# Editing a helical minibinder against an Arthrobacter DUF1905 protein

The starting design was a 69-residue, three-helix minibinder lying across the strands and adjoining loops of its target, a DUF1905 domain-containing protein from Arthrobacter.

Target sequence: MDTTFCAEVFEWRGPAPFYWLLLPEDAADYVRAQAAAATYGWGAIPVCVRIGTTDWETSLLPRSGGYALPLRKDVRLKERIDDGDTVSVGLSVATRGGRAAAAPGNTRPS

Starting binder: RKELEKEIGEAMAQNTKNFVDRVTALAEAGKLDEAEQDIKDFFHAWSPDMIKAGFILLAEMLEEEAKNQ

Structure prediction before any mutation:
């Protein structure tokens, strides 16, 4: 992964519960520098993420002063992550037009 | 924590609004293939639950803006 950081996970209870973490300033700077070539047209940023032994694709939510990373439920449960936990995160900005499969054996009937 | 929760909700609403505005502009310009690709990308970028939450929050934001007109 192109950047690695630690961040605290928090539960967000909007219309439904979700779990997020915030990129620290150095990781946000890395993302911002890469985003010009990779940003979706509406501003979200495609990323590949690794926590523990699990890697998955998702997107960063731009926010005032940085970015928030959503934790997919299955990743959170597999890695036993809960509100208040600090996790080590590996992250790379992905290319939306050349999106790679996250795992071997993915079959795409495109 | 409470301030962060509000910020995340506002960011989700704004993200959804930006998507809607962009697709609308592309469709109005006759760029339907680009609009279609943006729609596909949006559904790839976010889970169905996040998309639903984003639209609920966008609707709430638009209702608040309408009160200020």
């Amino acid at each position: 992964m192109d950047t690695t950081f630690c961040a605290e996970v928090f539960e967000w209870r909007g219309p439904a519960p979700f779990y997020w973490l915030l990129l620290p300033e150095d990781a946000a700077d890395y993302v911002r520098a890469q985003a010009a070539a990779a940003t979706y047209g509406w501003g979200a940023i495609p990323v590949c993420v690794r926590i523990g032994t699990t890697d998955w694709e998702t997107s960063l939510l731009p926010r005032s002063g940085g970015y928030a990373l959503p934790l997919r439920k299955d990743v959170r449960l597999k890695e036993r992550i809960d509100d208040g936990d600090t996790v080590s995160v590996g992250l790379s900005v992905a290319t939306r037009g050349g999106r790679a499969a996250a795992a071997p054996g993915n079959t795409r009937p495109s | 924590r409470k301030e962060l929760e509000k910020e995340i909700g506002e960011a989700m609403a704004q993200n959804t609004k930006n998507f809607v505005d962009r697709v609308t502009a592309l469709a109005e310009a006759g760029k339907l293939d680009e609009a279609e690709q943006d729609i596909k990308d949006f559904f790839h970028a976010w889970s169905p639950d996040m998309i639903k939450a984003g639209f609920i929050l966008l609707a709430e934001m638009l209702e608040e803006e309408a009160k200020n007109q």

The binder's first helix ran from an aromatic patch on the target (Phe10, Trp12 and Trp20), past target Leu61, to the target loop bearing Tyr40 and Trp42. Its second helix also met that loop, while its third covered target Pro15 and Phe18.

All structures and binding outcomes here were computed by a predictive model, and none was measured. Each candidate was compared with the baseline, meaning the best design up to that point.

## Candidate 1

Carrying Asn15→Leu, Met50→Val and Leu57→Glu, the binder was predicted to bind about as well as the starting design, which remained the baseline.

In helix 1, Leu15 traded a hydrogen bond to target Trp42 for broader packing on that loop. In helix 3, the shorter Val50 lost target Trp20 and Pro70, and Glu57 lost target Pro15. Gains and losses may have cancelled.

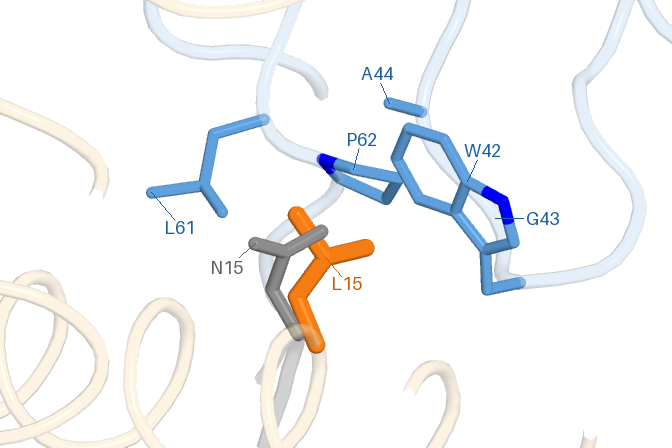
Asn15→Leu, with the old side chain gray, the new one orange, and target Trp42, Gly43, Ala44, Leu61 and Pro62 blue. Here and below, any dashes link polar atoms that lie close in one sampled model; the text counts only contacts that most of the models share.

## Candidate 2

For the Glu5→Gln, Asn15→Leu and Leu57→Glu variant, predicted affinity improved, and all three edits entered the baseline.

Binder Gln5, early in helix 1, added hydrogen bonds to the backbone of target Glu11 and Arg13. Binder Leu15 again nestled against target Trp42, Gly43, Ala44 and Leu61, a largely nonpolar surface suited to leucine. Keeping binder Met50 may have let that benefit show, although no edit was isolated.

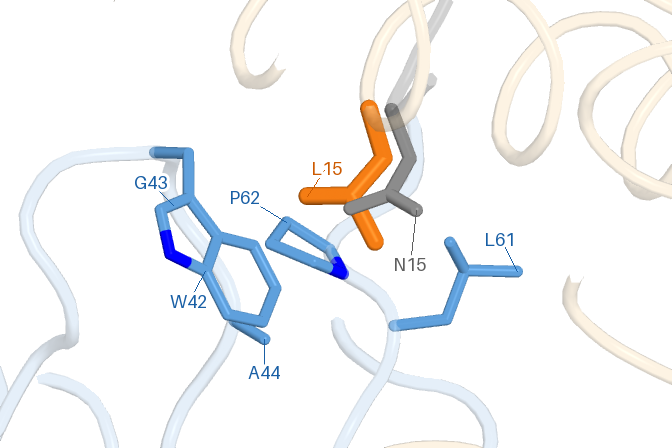
Asn15→Leu beside target Trp42, Gly43, Ala44 and Leu61.

## Candidate 3

According to the model, Arg1→Leu, Ala11→Met and Asp38→Glu likely diminished binding, so they were dropped.

The binder's first residue lost its salt bridge to target Glu8. Midway along helix 1, Met11 touched target Pro62 instead of Arg63, while binder Leu15 and Trp46 both lost target Ala44. The longer side chain may have nudged its neighbours out of place.

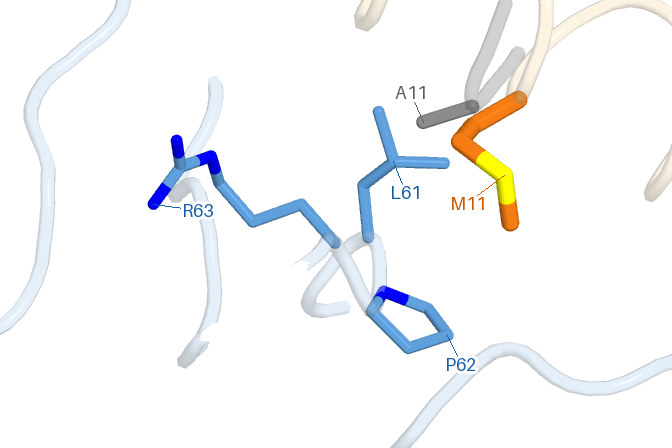
Ala11→Met beside target Leu61, Pro62 and Arg63.

## Candidate 4

With Gln5→Leu, Gly9→Val and Asp41→Met, the binder was impaired in modelled binding, and the baseline stood.

All three new side chains found extra packing. However, binder position 5 lost its hydrogen bonds, and binder Ile8 came away from target Trp12. Added hydrophobic contact apparently did not repay those losses.

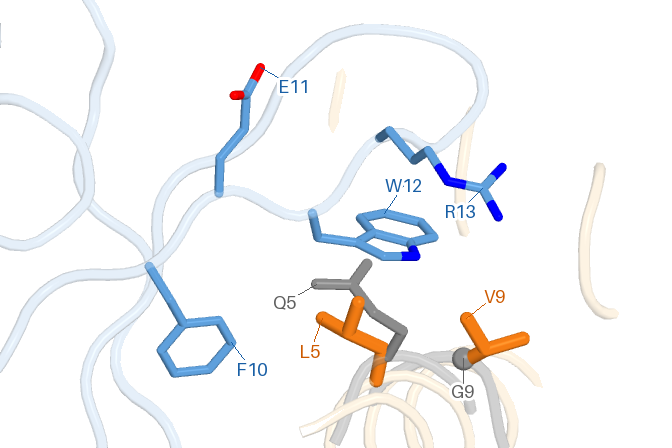
Gln5→Leu and Gly9→Val near target Phe10, Glu11, Trp12 and Arg13.

## Candidate 5

For the Asp41→Glu variant, computed affinity held roughly steady, and the edit was not kept.

The longer acid in helix 2 still rested on target Tyr40 and added a salt bridge to target Arg96. Surface ion pairs compete with water, which may explain the lack of benefit.

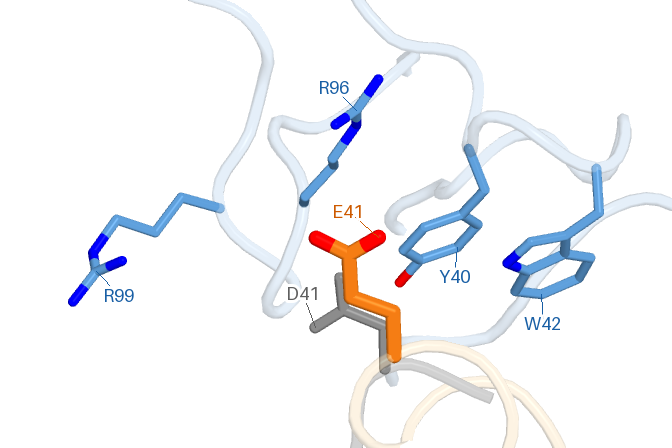
Asp41→Glu with target Tyr40, Trp42, Arg96 and Arg99.

## Candidate 6

The model indicated that Arg1→Pro, Phe42→Ile and Trp46→Phe likely enhanced binding, and this became the baseline.

Binder Ile42, in helix 2, stayed on target Trp42. In the following loop, Phe46 kept target Trp42, Ala44 and Ser59 but released Leu61. Binder Ala45 gained a backbone-to-backbone hydrogen bond with target Ser59, so the smaller side chains perhaps allowed closer seating. Binder Pro1 gave up the salt bridge to target Glu8, suggesting it was dispensable.

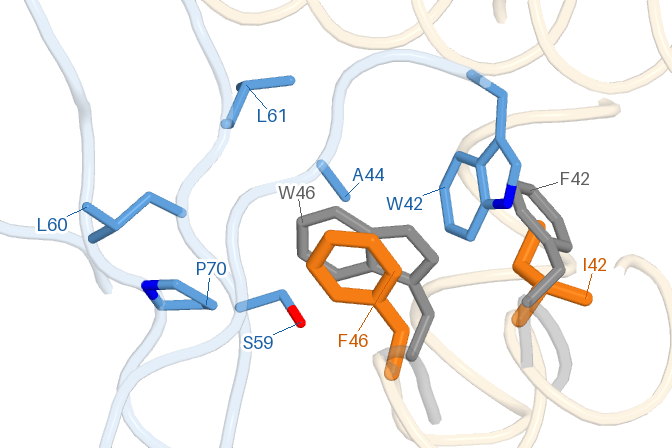
Trp46→Phe and Phe42→Ile with target Trp42, Ala44, Ser59 and Leu61.

## Candidate 7

Carrying Gln5→Glu, Glu7→Asp and Met12→Phe, the binder was predicted to bind less well than the baseline, which was retained.

Binder Glu5 lost glutamine's hydrogen bonds to the target backbone. Binder Asp7 still paired with target Arg63, and binder Phe12 kept methionine's partners, target Trp12, Trp20 and Leu61. These contacts alone did not identify the costly edit.

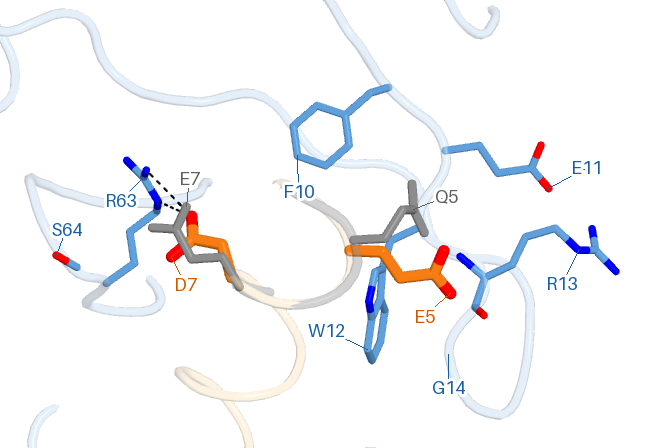
Gln5→Glu and Glu7→Asp with target Trp12, Arg13 and Arg63.

## Candidate 8

For the Leu4→Val, Ala11→Phe and Asp38→His variant, predicted affinity declined sharply, and the edits were discarded.

The shorter binder Val4 no longer reached target Leu22, while binder Phe11 extended to target Ser64 and binder Arg22 lost target Trp42. As in candidate 3, bulk at position 11 may have displaced helix 1, though both candidates also altered position 38.

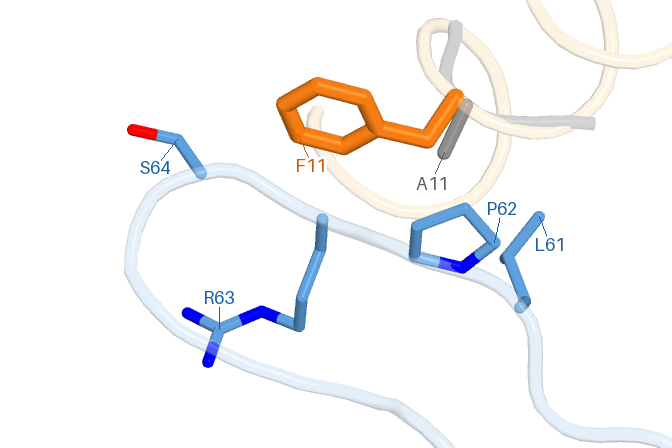
Ala11→Phe beside target Leu61, Pro62, Arg63 and Ser64.

## Candidate 9

By the model's account, Ile8→Val, Arg22→Ala and Phe46→Met likely weakened binding greatly, so none was kept.

Each edit removed packing. Binder Val8 fell short of target Leu61, binder Ala22 only grazed target Trp42, and binder Met46 found no lasting contact. A new salt bridge from binder Asp38 to target Arg96 apparently could not compensate.

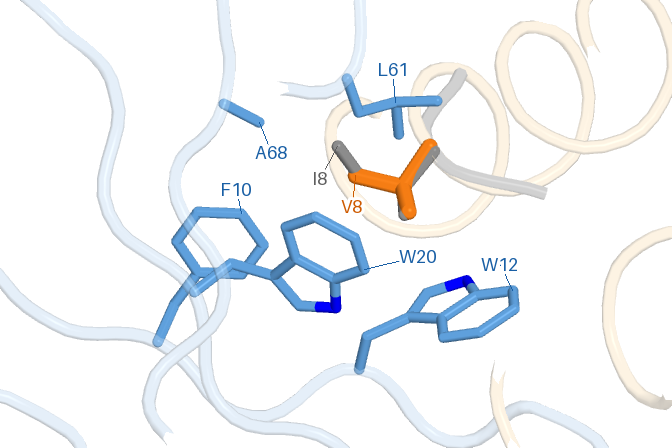
Ile8→Val among target Phe10, Trp12, Trp20 and Leu61.

## Candidate 10

With Leu15→His, Gln37→Ile and Glu57→Phe, the binder was severely impaired in computed binding, leaving the baseline in place.

Binder His15 hydrogen-bonded to target Trp42, as the original asparagine had, but lost target Gly43 and Pro62. Binder Ala45 and Phe46 also left that tryptophan. Since binder Ile37 made no stable contact and Phe57 gained packing, the polar ring at position 15 was the likeliest cause.

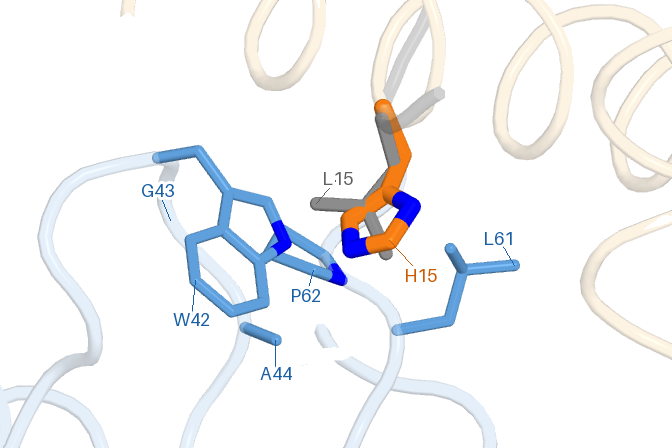
Leu15→His with target Trp42, Gly43, Ala44, Leu61 and Pro62.

## Candidate 11

For the Ser47→Pro variant, modelled affinity stayed about level, and serine remained.

Neither residue in this binder loop held a contact with the target. Proline restricts the backbone, and nearby binder Met50 picked up target Pro70, but no clear advantage followed.

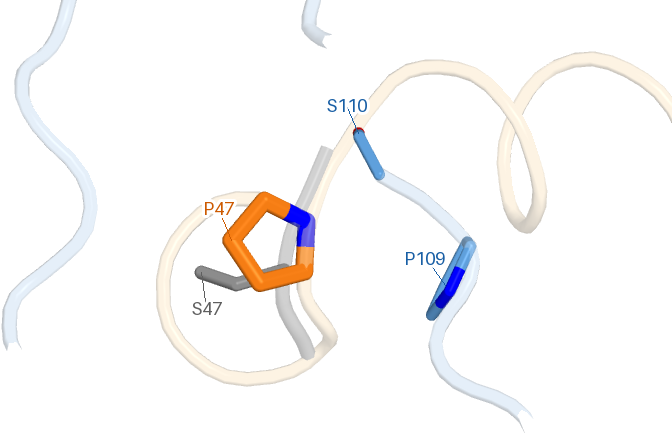
Ser47→Pro with target Pro109 and Ser110.

## Candidate 12

The model suggested that Gln5→Val, Leu15→Asp and Asp41→Leu likely diminished binding by a wide margin, and they were dropped.

The binder could not be placed reliably, so its contacts could not be interpreted. Burying a carboxylate at position 15 would plausibly be expensive, though the other edits may have contributed.

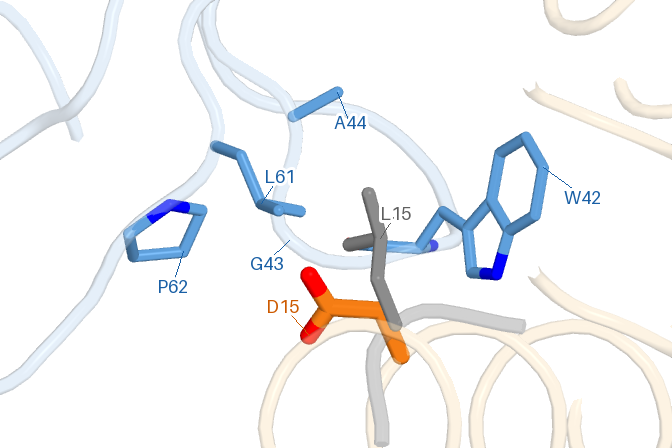
Leu15→Asp with target Trp42, Ala44 and Leu61.

## Candidate 13

Carrying Gln5→Glu alone, the binder was improved in predicted binding and became the baseline.

Restoring the original glutamate exchanged side-chain hydrogen bonds to the target backbone for a salt bridge with target Arg13, while preserving the contacts with target Trp12. Charge pairing seemed the better use of this position. In hindsight, candidate 7 probably suffered from its other edits, and candidate 2 probably owed little to glutamine.

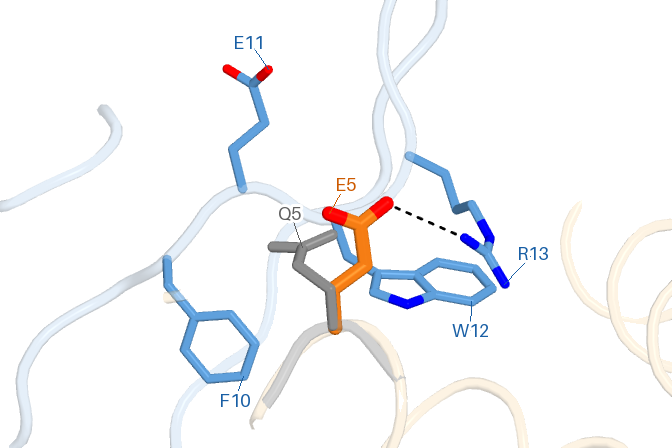
Gln5→Glu beside target Phe10, Glu11, Trp12 and Arg13.

## Candidate 14

For the Leu15→Phe, Met50→Ala and Glu57→Lys variant, expected affinity fell steeply, and the baseline stood.

Binder Phe15 lost target Gly43 and Pro62, and binder Ile8 and Met12 both left target Leu61, as though the ring had propped up helix 1. Binder Ala50 surrendered most of methionine's packing, and binder Lys57 broke a salt bridge that glutamate had by then formed with target Arg13. Any of these could have hurt.

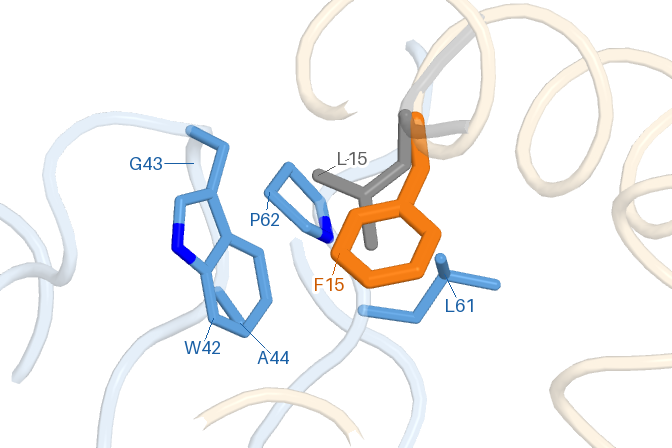
Leu15→Phe among target Trp42, Gly43, Ala44, Leu61 and Pro62.

## Candidate 15

Going by the model, Glu7→Lys, Leu15→Met and Asp38→Gly likely reduced binding substantially, so none carried forward.

Binder Lys7 put a positive charge beside target Arg63, replacing a salt bridge with probable repulsion. Binder Met15, although hydrophobic, missed target Gly43 and Pro62. Binder Gly38 lost target Trp42 and may also have loosened helix 2.

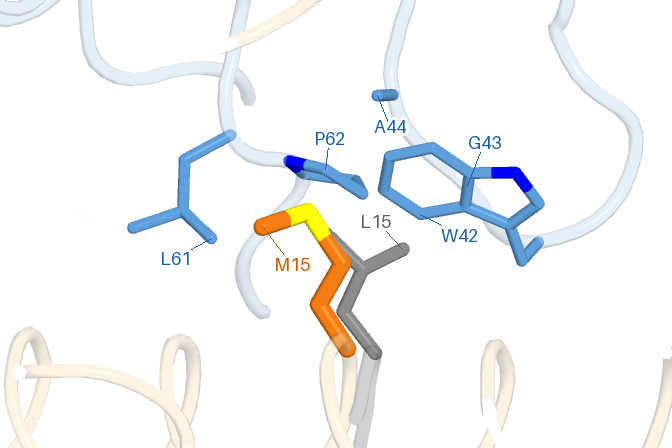
Leu15→Met beside target Trp42, Gly43, Ala44, Leu61 and Pro62.

## Candidate 16

With Phe19→Trp, the binder was essentially unchanged in predicted binding, and phenylalanine stayed.

Either ring at this helix 1 position lay against target Trp42. The larger one found no new partner, suggesting that extra size was tolerated but had little to offer.

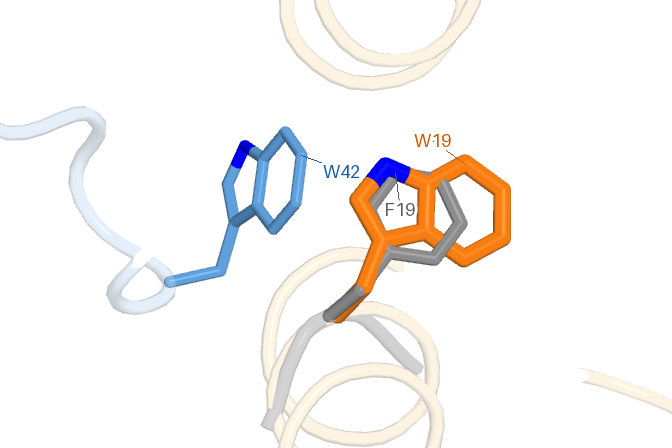
Phe19→Trp next to target Trp42.

## Candidate 17

For the Ile42→Phe, Phe46→Tyr and Glu57→Asn variant, computed affinity dropped far below the baseline, and the edits were set aside.

Binder Tyr46 gained a hydrogen bond to the backbone of target Leu60 but left target Trp42, which binder Phe42 still touched. Neutral binder Asn57 lost the salt bridge to target Arg13. The new hydrogen bond was seemingly worth less than the lost packing and charge pairing.

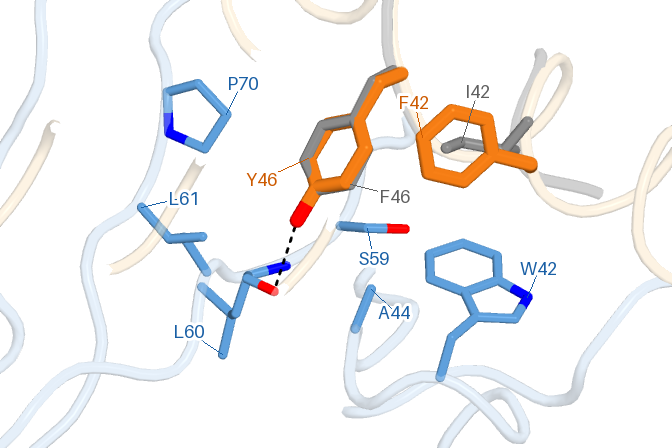
Phe46→Tyr and Ile42→Phe with target Trp42, Ala44, Ser59 and Leu60.

## Candidate 18

In the model's estimate, Ala45→Phe, Met50→Ile and Ala53→Thr likely diminished binding greatly, and they were not adopted.

At the end of helix 2, Phe45 left target Trp42 and reached the target's Pro46, Glu57 and Thr58. Binder Ile50 exchanged target Trp20 for Pro70, while binder Thr53 added target Pro15. Contact with the two tryptophans may have mattered more than these additions.

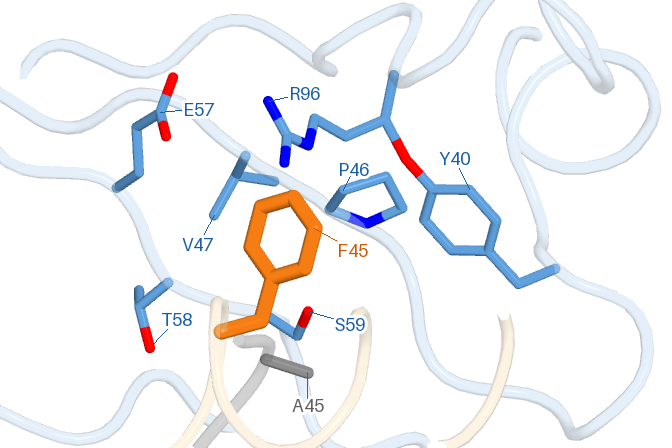
Ala45→Phe with target Tyr40, Pro46, Glu57 and Thr58.

## The resulting design and what the predictions favor

Candidate 13 was the best overall, with a confidently modelled interface and far better predicted binding than the start. It carried Arg1→Pro, Asn15→Leu, Phe42→Ile, Trp46→Phe and Leu57→Glu.

Final binder: PKELEKEIGEAMAQLTKNFVDRVTALAEAGKLDEAEQDIKDIFHAFSPDMIKAGFIELAEMLEEEAKNQ

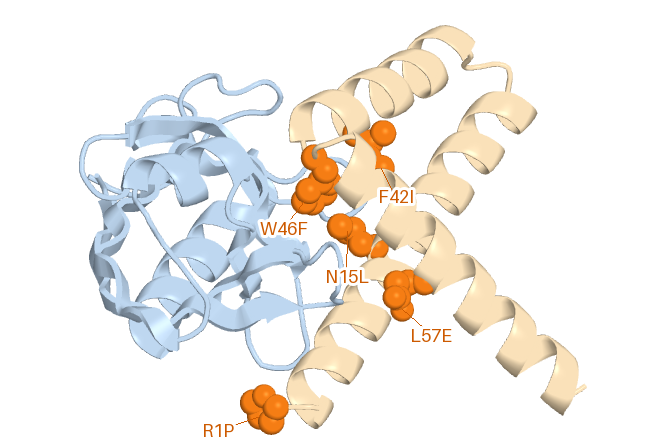
The whole final complex, with the target pale blue, the binder pale orange and side chains that differ from the start as orange spheres.

Most edits came in groups, so preferences at single positions are largely inferred. The predictions favor a snug, mostly nonpolar enclosure around target Trp42, built from binder Leu15, Ile42, Ala45 and Phe46, with Arg22 alongside and an aromatic ring at 19. They also favor full-sized hydrophobic side chains over the target's strands: binder Leu4, Ile8 and Met12 across target Phe10, Trp12 and Trp20, and binder Met50 on target Phe18 and Trp20.

Around that core, they favor acids facing the target's arginines, with binder Glu5 and Glu57 at target Arg13 and binder Glu7 at target Arg63. Of these, only Glu5 has the support of an isolated edit.

The predictions argue against bulk at binder positions 11 and 45, shorter side chains at 4, 8 and 50, lysine at 7 or 57, and methionine or tyrosine at 46. They especially favor keeping leucine at 15, since every candidate that replaced it was predicted to bind far worse.